The nanobody covers a patch of helices, loops and a short strand on nucleoside diphosphate kinase from Desulforapulum autotrophicum, a surface that mixes acidic, basic and aromatic side chains. Every structure and binding outcome here comes from computation, not measurement.

Target sequence: MERTLSIIKPDGVKKNLIGEVVKRFQDQGIHIAALKMMQLTQKQAQGFYAVHRERPFFNSLTEFMTSGPIVVMVLEGDDVIAKNRKLMGATNFKEAEEGTIRRDFATDIEKNVVHGSDAPETAAFEIGYFFNDMEIVG

Starting binder: QVQLVETGGGLVQPGGSLKLSCAASGSPISFYVMGWYRQAPGKQRELVATMLYSGSTTSEDSVKGRFTISRDNAKNTVYLQMNSLKPEDTAVYYCNAVTEESTLYDYWGQGTQVTVSS

The two are predicted to dock like this:
């Protein structure tokens, strides 16, 4: 059973979208194997995005991701990486397909409501970054 | 994860044109900042052109006015139209995809050779 990491970003939490996002996952038959709310420190956000340290967006991204609480989840299901990213929509919300989370709720390319792992290897890294094995209840 | 395959390279005379294609699979290109890079023998890989999430494009000074990056989201493909080619444009051209959501890697194609000679 494939797993991916999902994050409801600080703008999603501030807009009261936790329930909406969880509902969209469950409506698609996606199982939620772990879920917690947390506040990232700057070091934690910088570590998560470390591969992007030299990118022009690194500082604004890590400032944004530490600007308020987030909800992190482990999602489980067949092809769940692709399914989650389809539900999320394109990074540019103006190009996101109708009915996706970003088309419906994002107002900014950077403040775009949700994160989802893009590949199996990144999913494994991201899940291990936020959850120990005891926290993933299956 | 996204896989990238470049095609369209070849041998061309100075002043000629080529259109490179970068076909993507596994993930939509609309999730990525797409770019073209090139590497000449004995040189460092250098950025040629970028397409940002917004659809805005940039080209480096050495190719400005001659090379244009574009995309077709329905075909999941990024292009590099290269006009007025010069011998100094001879290089392997690589397609690149970057997203904040890829926390371990950028993605690169295998490259396609462009040779400009008489």
């Amino acid at each position: 059973m494939e797993r991916t990491l999902s994050i409801i970003k600080p703008d999603g939490v501030k807009k009261n979208l936790i329930g909406e996002v969880v509902k969209r996952f469950q409506d698609q038959g996606i199982h939620i194997a772990a879920l917690k709310m947390m506040q990232l420190t700057q070091k934690q956000a910088q570590g998560f995005y470390a591969v992007h340290r030299e990118r022009p967006f690194f500082n604004s991204l890590t400032e944004f991701m530490t600007s308020g609480p987030i909800v992190v989840m482990v999602l489980e299901g067949d092809d769940v990486i692709a399914k989650n990213r389809k539900l999320m929509g394109a990074t540019n919300f103006k190009e996101a397909e109708e009915g996706t989370i970003r088309r419906d709720f994002a107002t900014d390319i950077e403040k775009n409501v949700v994160h989802g792992s893009d590949a199996p290897e990144t999913a494994a890294f991201e899940i291990g970054y936020f959850f120990n094995d005891m926290e993933i209840v299956g | 994860q996204v896989q990238l395959v470049e095609t369209g390279g070849g041998l061309v005379q100075p002043g000629g044109s080529l259109k490179l294609s970068c076909a993507a699979s596994g993930s939509p290109i609309s999730f990525y900042v797409m770019g073209w890079y090139r590497q000449a023998p004995g040189k460092q890989r250098e950025l040629v052109a970028t397409m940002l999430y917004s659809g805005s494009t940039t080209s480096e000074d050495s190719v400005k006015g001659r090379f244009t990056i574009s995309r077709d989201n329905a075909k999941n493909t990024v292009y590099l139209q290269m006009n007025s080619l010069k011998p100094e444009d001879t290089a392997v051209y690589y397609c690149n995809a970057v997203t904040e959501e890829s926390t371990l890697y950028d993605y690169w194609g295998q490259g396609t050779q462009v040779t400009v000679s008489s």

Numbering is sequential along each chain, not by an antibody scheme. All mutations are in the binder, and each mutant is built on the running best, initially the starting design.

## Phe31Arg and Tyr107Leu

Q: Binder Phe31 (CDR1) lies against target Arg85, Gly89 and Ala90, with a backbone hydrogen bond to Thr91. Binder Tyr107 (CDR3) hydrogen-bonds to target Asp118. Would Phe31Arg with Tyr107Leu bind better or worse than the running best?

A: Worse; predicted binding drops. Neither new residue keeps a lasting contact, and binder Glu101 leaves target His115. Arginine may be repelled by Arg85, and leucine lacks tyrosine's hydroxyl, but their effects cannot be separated.

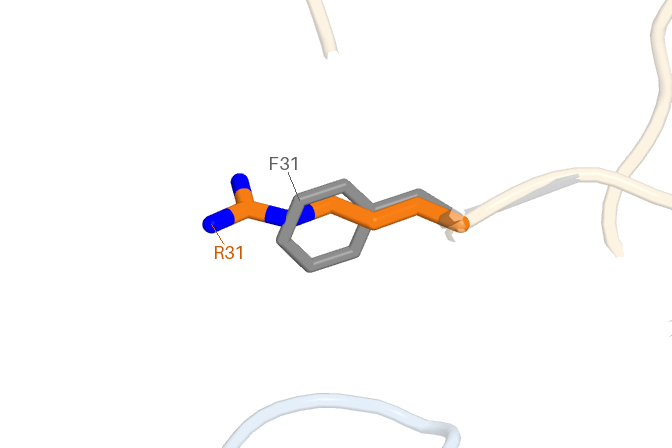
Phe31Arg, with the old binder laid onto the new pose, the old side chain gray and the new orange; target residues, blue in close-ups, are too distant to be drawn. Here and below, any dashes link polar atoms that lie close in one sampled model; the description keeps to bonds found in a majority of the models.

## Ser27Tyr

Q: Binder Ser27 (CDR1) only grazes target Arg85. In what direction, if any, would Ser27Tyr move binding?

A: Predicted binding stays about level. Tyrosine rests against target Ala82 and Arg85, but this added contact apparently contributes little. Ser27 stays.

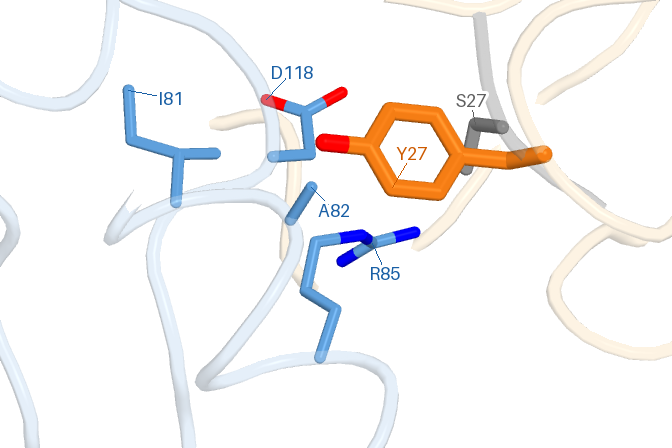
Ser27Tyr with target Ile81, Ala82, Arg85 and Asp118.

## Leu52Ser and Glu100Asp

Q: Binder Leu52 (CDR2) makes no lasting contact. Binder Glu100 (CDR3) has a salt bridge to target Lys9, a backbone hydrogen bond to His52, and contact with Phe57 and Leu61. How does Leu52Ser with Glu100Asp alter recognition?

A: Predicted recognition is essentially unchanged. Ser52 also stays clear of the target. Asp100 keeps Lys9 and Leu61, loses His52 and Phe57, and meets target Tyr49, so a shorter acid seems workable in this pairing. Neither mutation is kept.

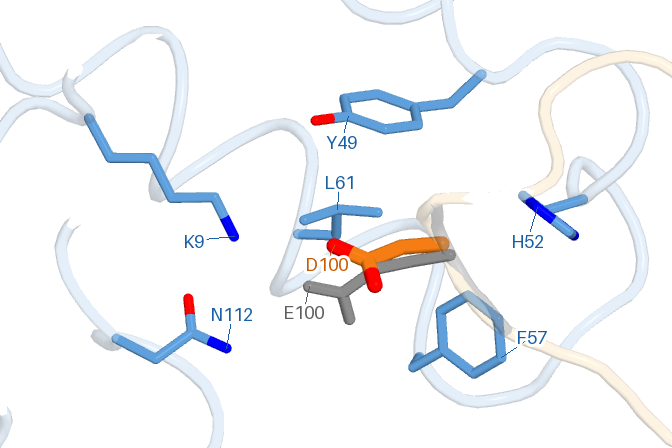
Glu100Asp with target Lys9, Tyr49, His52, Phe57, Leu61 and Asn112.

## Ser102Gly

Q: Binder Ser102 (CDR3) makes a backbone hydrogen bond to target His52. What happens to affinity with Ser102Gly?

A: Predicted affinity holds steady. Glycine makes the same bond, which needs no side chain, probably explaining the tolerance. Ser102 stays.

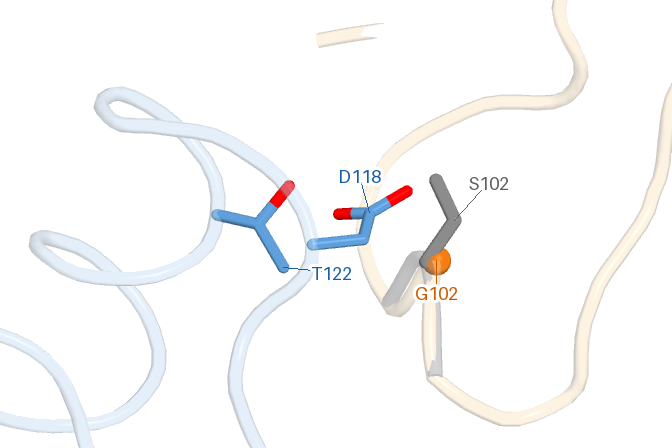
Ser102Gly with target Asp118 and Thr122.

## Ser30Thr and Val98Tyr

Q: Binder Ser30 (CDR1) brushes target Ala90, Thr91 and Glu95, while binder Val98 (CDR3) sits against target Arg55. Does binding survive Ser30Thr with Val98Tyr intact?

A: Yes, and it is predicted to improve. Thr30 brushes the same residues, while Tyr98 keeps Arg55 and reaches target Phe57. An aromatic ring suits both an arginine's flat, charged end and another ring, a plausible source of the gain, though neither mutation is tested alone. Both enter the running best.

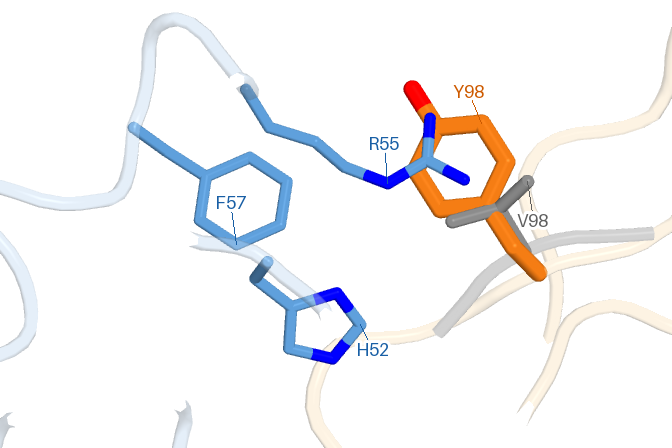
Val98Tyr with target His52, Arg55 and Phe57.

## Val33Ile

Q: Binder Val33 (CDR1) has no consistent contact with the target. Would Val33Ile bind better or worse than the running best?

A: Neither; the prediction is about the same. The longer isoleucine just reaches target Phe57, probably too lightly to matter. Val33 stays.

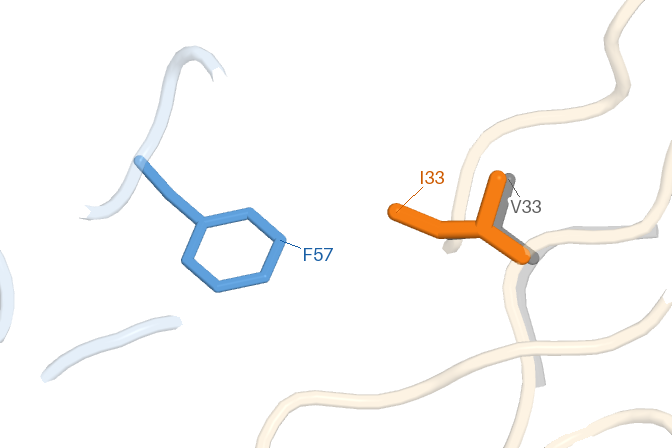
Val33Ile with target Phe57.

## Asp106Gly

Q: Binder Asp106 (CDR3) forms a salt bridge with target Arg55. Which way, if any, would Asp106Gly move binding?

A: Sharply downward in the prediction, and the binder can no longer be placed reliably on the target. Glycine removes the charge that pairs with Arg55 and may also loosen the loop. Asp106 stays.

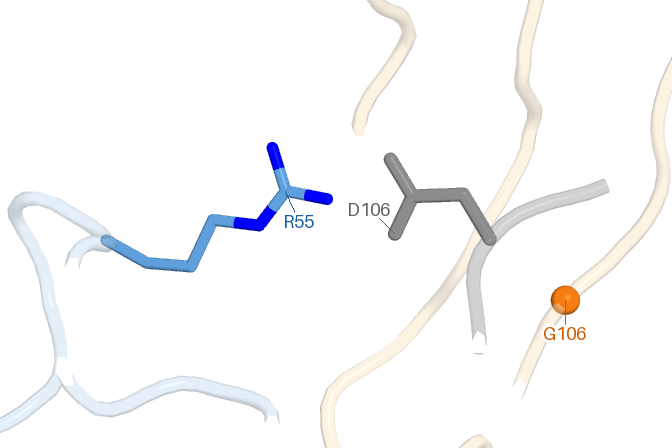
Asp106Gly with target Arg55.

## Tyr105Arg

Q: In the running best, binder Tyr105 (CDR3) hydrogen-bonds to target Glu121. How does Tyr105Arg alter recognition?

A: Predicted recognition improves. Arg105 only skims target Val51 and Glu121, so direct contacts do not explain the gain. Its positive charge may suit the acidic surroundings even without a salt bridge. Arg105 joins the running best.

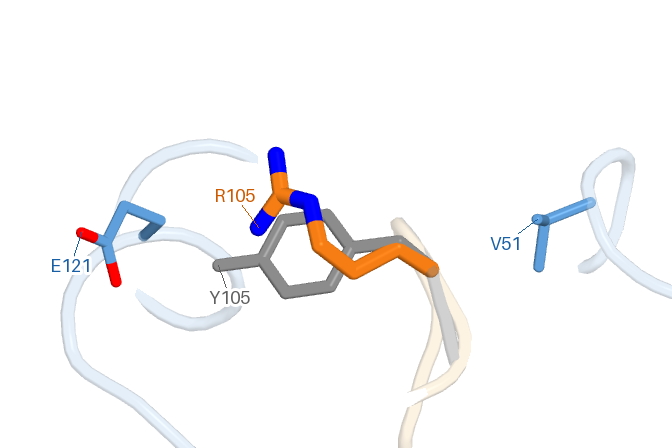
Tyr105Arg with target Val51 and Glu121.

## Ser102His

Q: Binder Ser102 now hydrogen-bonds to target Asp118, besides its backbone bond to His52. What happens to affinity with Ser102His?

A: Predicted affinity falls steeply. Histidine keeps the His52 bond but loses Asp118. Since glycine is tolerated in the earlier design, crowding by the ring seems likelier than a need for serine's hydroxyl. Ser102 stays.

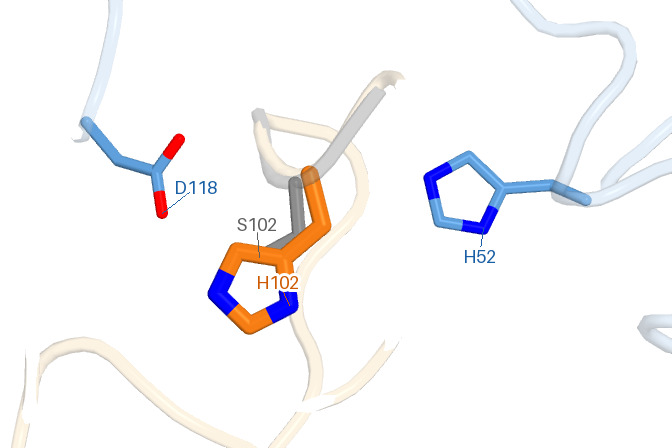
Ser102His with target His52 and Asp118.

## Thr99Ser

Q: Binder Thr99 (CDR3) makes a backbone hydrogen bond to target His52. Does binding survive Thr99Ser intact?

A: Yes, and the model has it improving. Serine makes the same bond, so the contacts offer no explanation; losing a methyl group may let the loop settle more easily. Ser99 enters the running best.

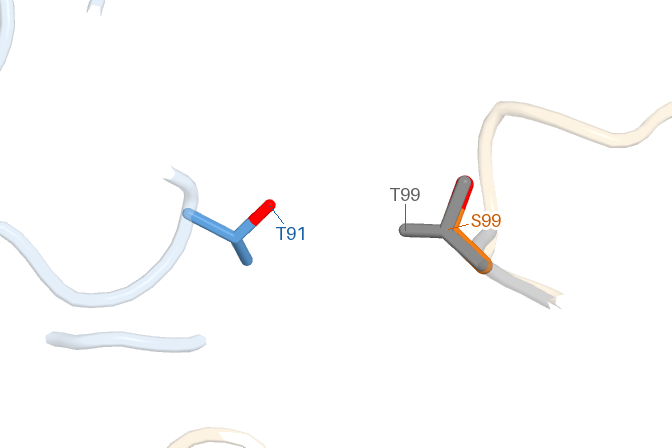
Thr99Ser with target Thr91.

## Thr103Ala

Q: Binder Thr103 (CDR3) nestles against target Phe48 and Phe125 and hydrogen-bonds to Glu126. Would Thr103Ala bind better or worse than the running best?

A: Much worse; predicted binding drops heavily. Alanine touches the same residues, but bonds to Glu126 through its backbone. Binder Thr30 and Glu100 lose backbone bonds to target Thr91 and His52, respectively. New hydrogen bonds, from binder Ser27 to target Arg85 and from binder Tyr37 and Asn96 to target Arg55, do not compensate. Threonine's hydroxyl and methyl probably fit this partly polar, partly aromatic site better, and Thr103 stays.

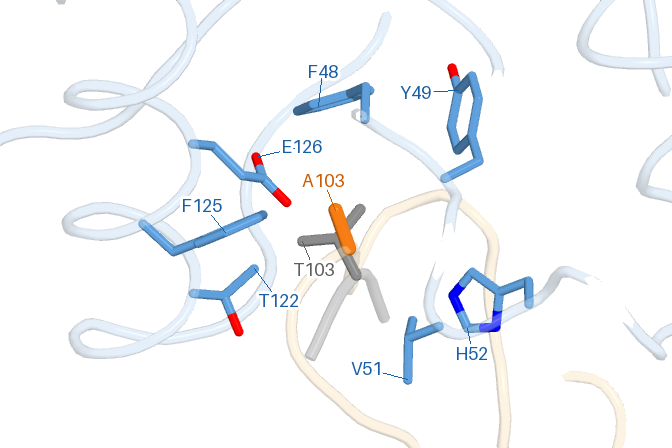
Thr103Ala with target Phe48, Tyr49, Val51, His52, Thr122, Phe125 and Glu126.

## Ser27Phe and Tyr32Pro

Q: In CDR1, binder Ser27 grazes target Arg85, and binder Tyr32 hydrogen-bonds to target Asp118. In what direction, if any, would Ser27Phe with Tyr32Pro move binding?

A: Far downward, by prediction. Phe27 meets target Ile81, Ala82, Arg85 and Asp118, while Pro32 trades the hydrogen bond for contact with target Phe57. The loop's contacts shift: binder Pro28 engages target Ala90 and Thr91, and binder Phe31 leaves Arg85 and Gly89. Given the tolerance for tyrosine at 27, rigid proline is the likelier cause, though it is not tested alone. Neither mutation is kept.

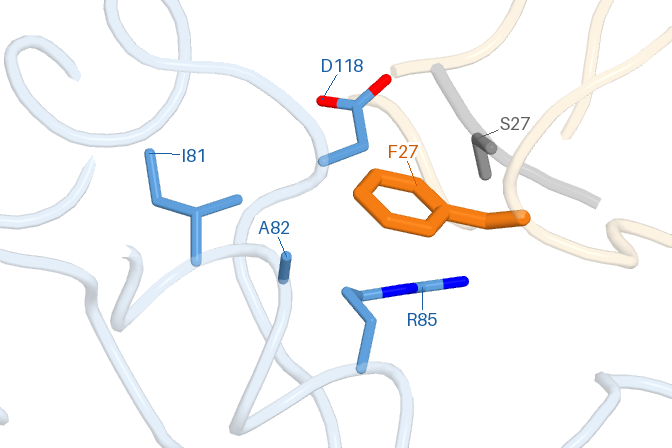
Ser27Phe with target Ile81, Ala82, Arg85 and Asp118.

## Phe31Lys

Q: Binder Phe31 still lies against target Arg85, Gly89 and Ala90, its backbone bonded to Thr91. How does Phe31Lys alter recognition?

A: Predicted recognition worsens greatly, and no dependable binding arrangement emerges. Like the earlier arginine, lysine replaces a flat hydrophobic ring with a positive charge, probably a poor match beside Arg85. Phe31 stays.

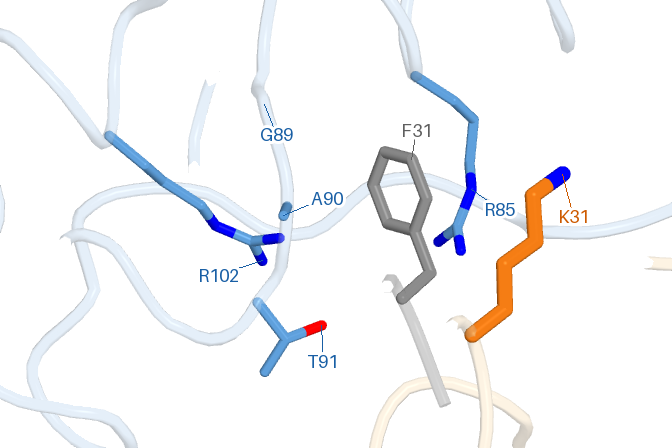
Phe31Lys with target Arg85, Gly89, Ala90, Thr91 and Arg102.

## Leu104His

Q: Binder Leu104 (CDR3) rests against target Glu121, Thr122 and Phe125. What happens to affinity with Leu104His?

A: Predicted affinity falls. Histidine touches and hydrogen-bonds to Glu121 but loses Thr122 and Phe125, and binder Glu100 leaves target Phe57. The polar bond seems a poor exchange for hydrophobic contact. Leu104 stays.

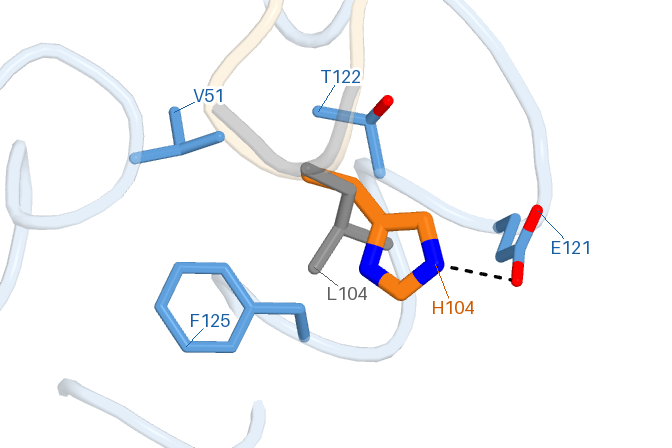
Leu104His with target Val51, Glu121, Thr122 and Phe125.

## Tyr53Leu

Q: Binder Tyr53 (CDR2) leans on target Thr91 and Ile109, with a backbone hydrogen bond to Asn92. Does binding survive Tyr53Leu intact?

A: Yes, predicted binding is about the same. Leucine preserves these contacts, suggesting that hydrophobic bulk suffices. Binder Glu100 regains its salt bridge to target Lys9 but loses Phe57. Tyr53 stays.

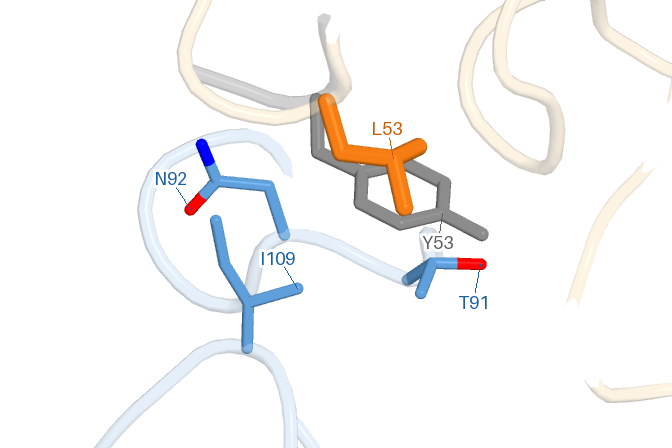
Tyr53Leu with target Thr91, Asn92 and Ile109.

## The overall best

The best design carries Ser30Thr, Val98Tyr, Thr99Ser and Tyr105Arg. It is predicted to bind far better than the starting design, with a confidently modelled interface.

Final binder: QVQLVETGGGLVQPGGSLKLSCAASGSPITFYVMGWYRQAPGKQRELVATMLYSGSTTSEDSVKGRFTISRDNAKNTVYLQMNSLKPEDTAVYYCNAYSEESTLRDYWGQGTQVTVSS

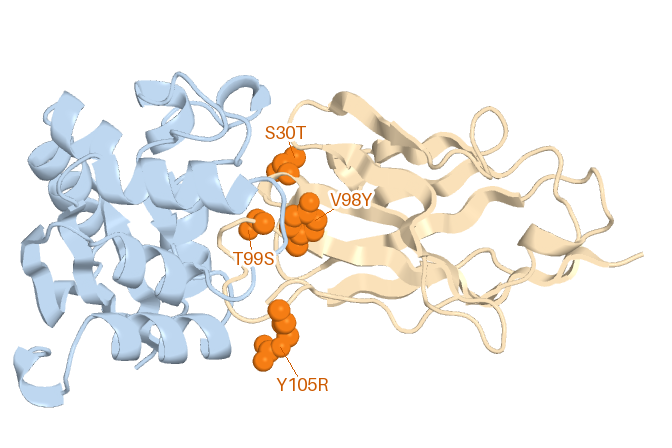
The whole final complex, target pale blue and binder pale orange, with side chains that differ from the start as orange spheres.

## What this target wants

The predictions favor an interface carried by CDR3 and supported by CDR1. In the binder, keep Asp106 opposite target Arg55, Thr103 between the target's aromatic rings and Glu126, hydrophobic Leu104 against target Phe125, and aromatic Phe31 beside target Arg85. Position 102 appears to need a small residue. Serine is favored at 99, arginine at 105, and Tyr98 together with Thr30.

Binder Tyr32 and Tyr107 hydrogen-bond to target Asp118 and seem worth keeping, though each is changed only in a pair. Binder Glu101 forms salt bridges with target Arg85 and Arg102, as does binder Arg71 with target Glu95, but neither is tested. Binder positions 27, 33 and 53 allow some variation, as do 52 and 100 changed together.

The predictions argue against positive charge at binder position 31, histidine at 102 or 104, trimming the side chains at 103 or 106, and probably proline at 32.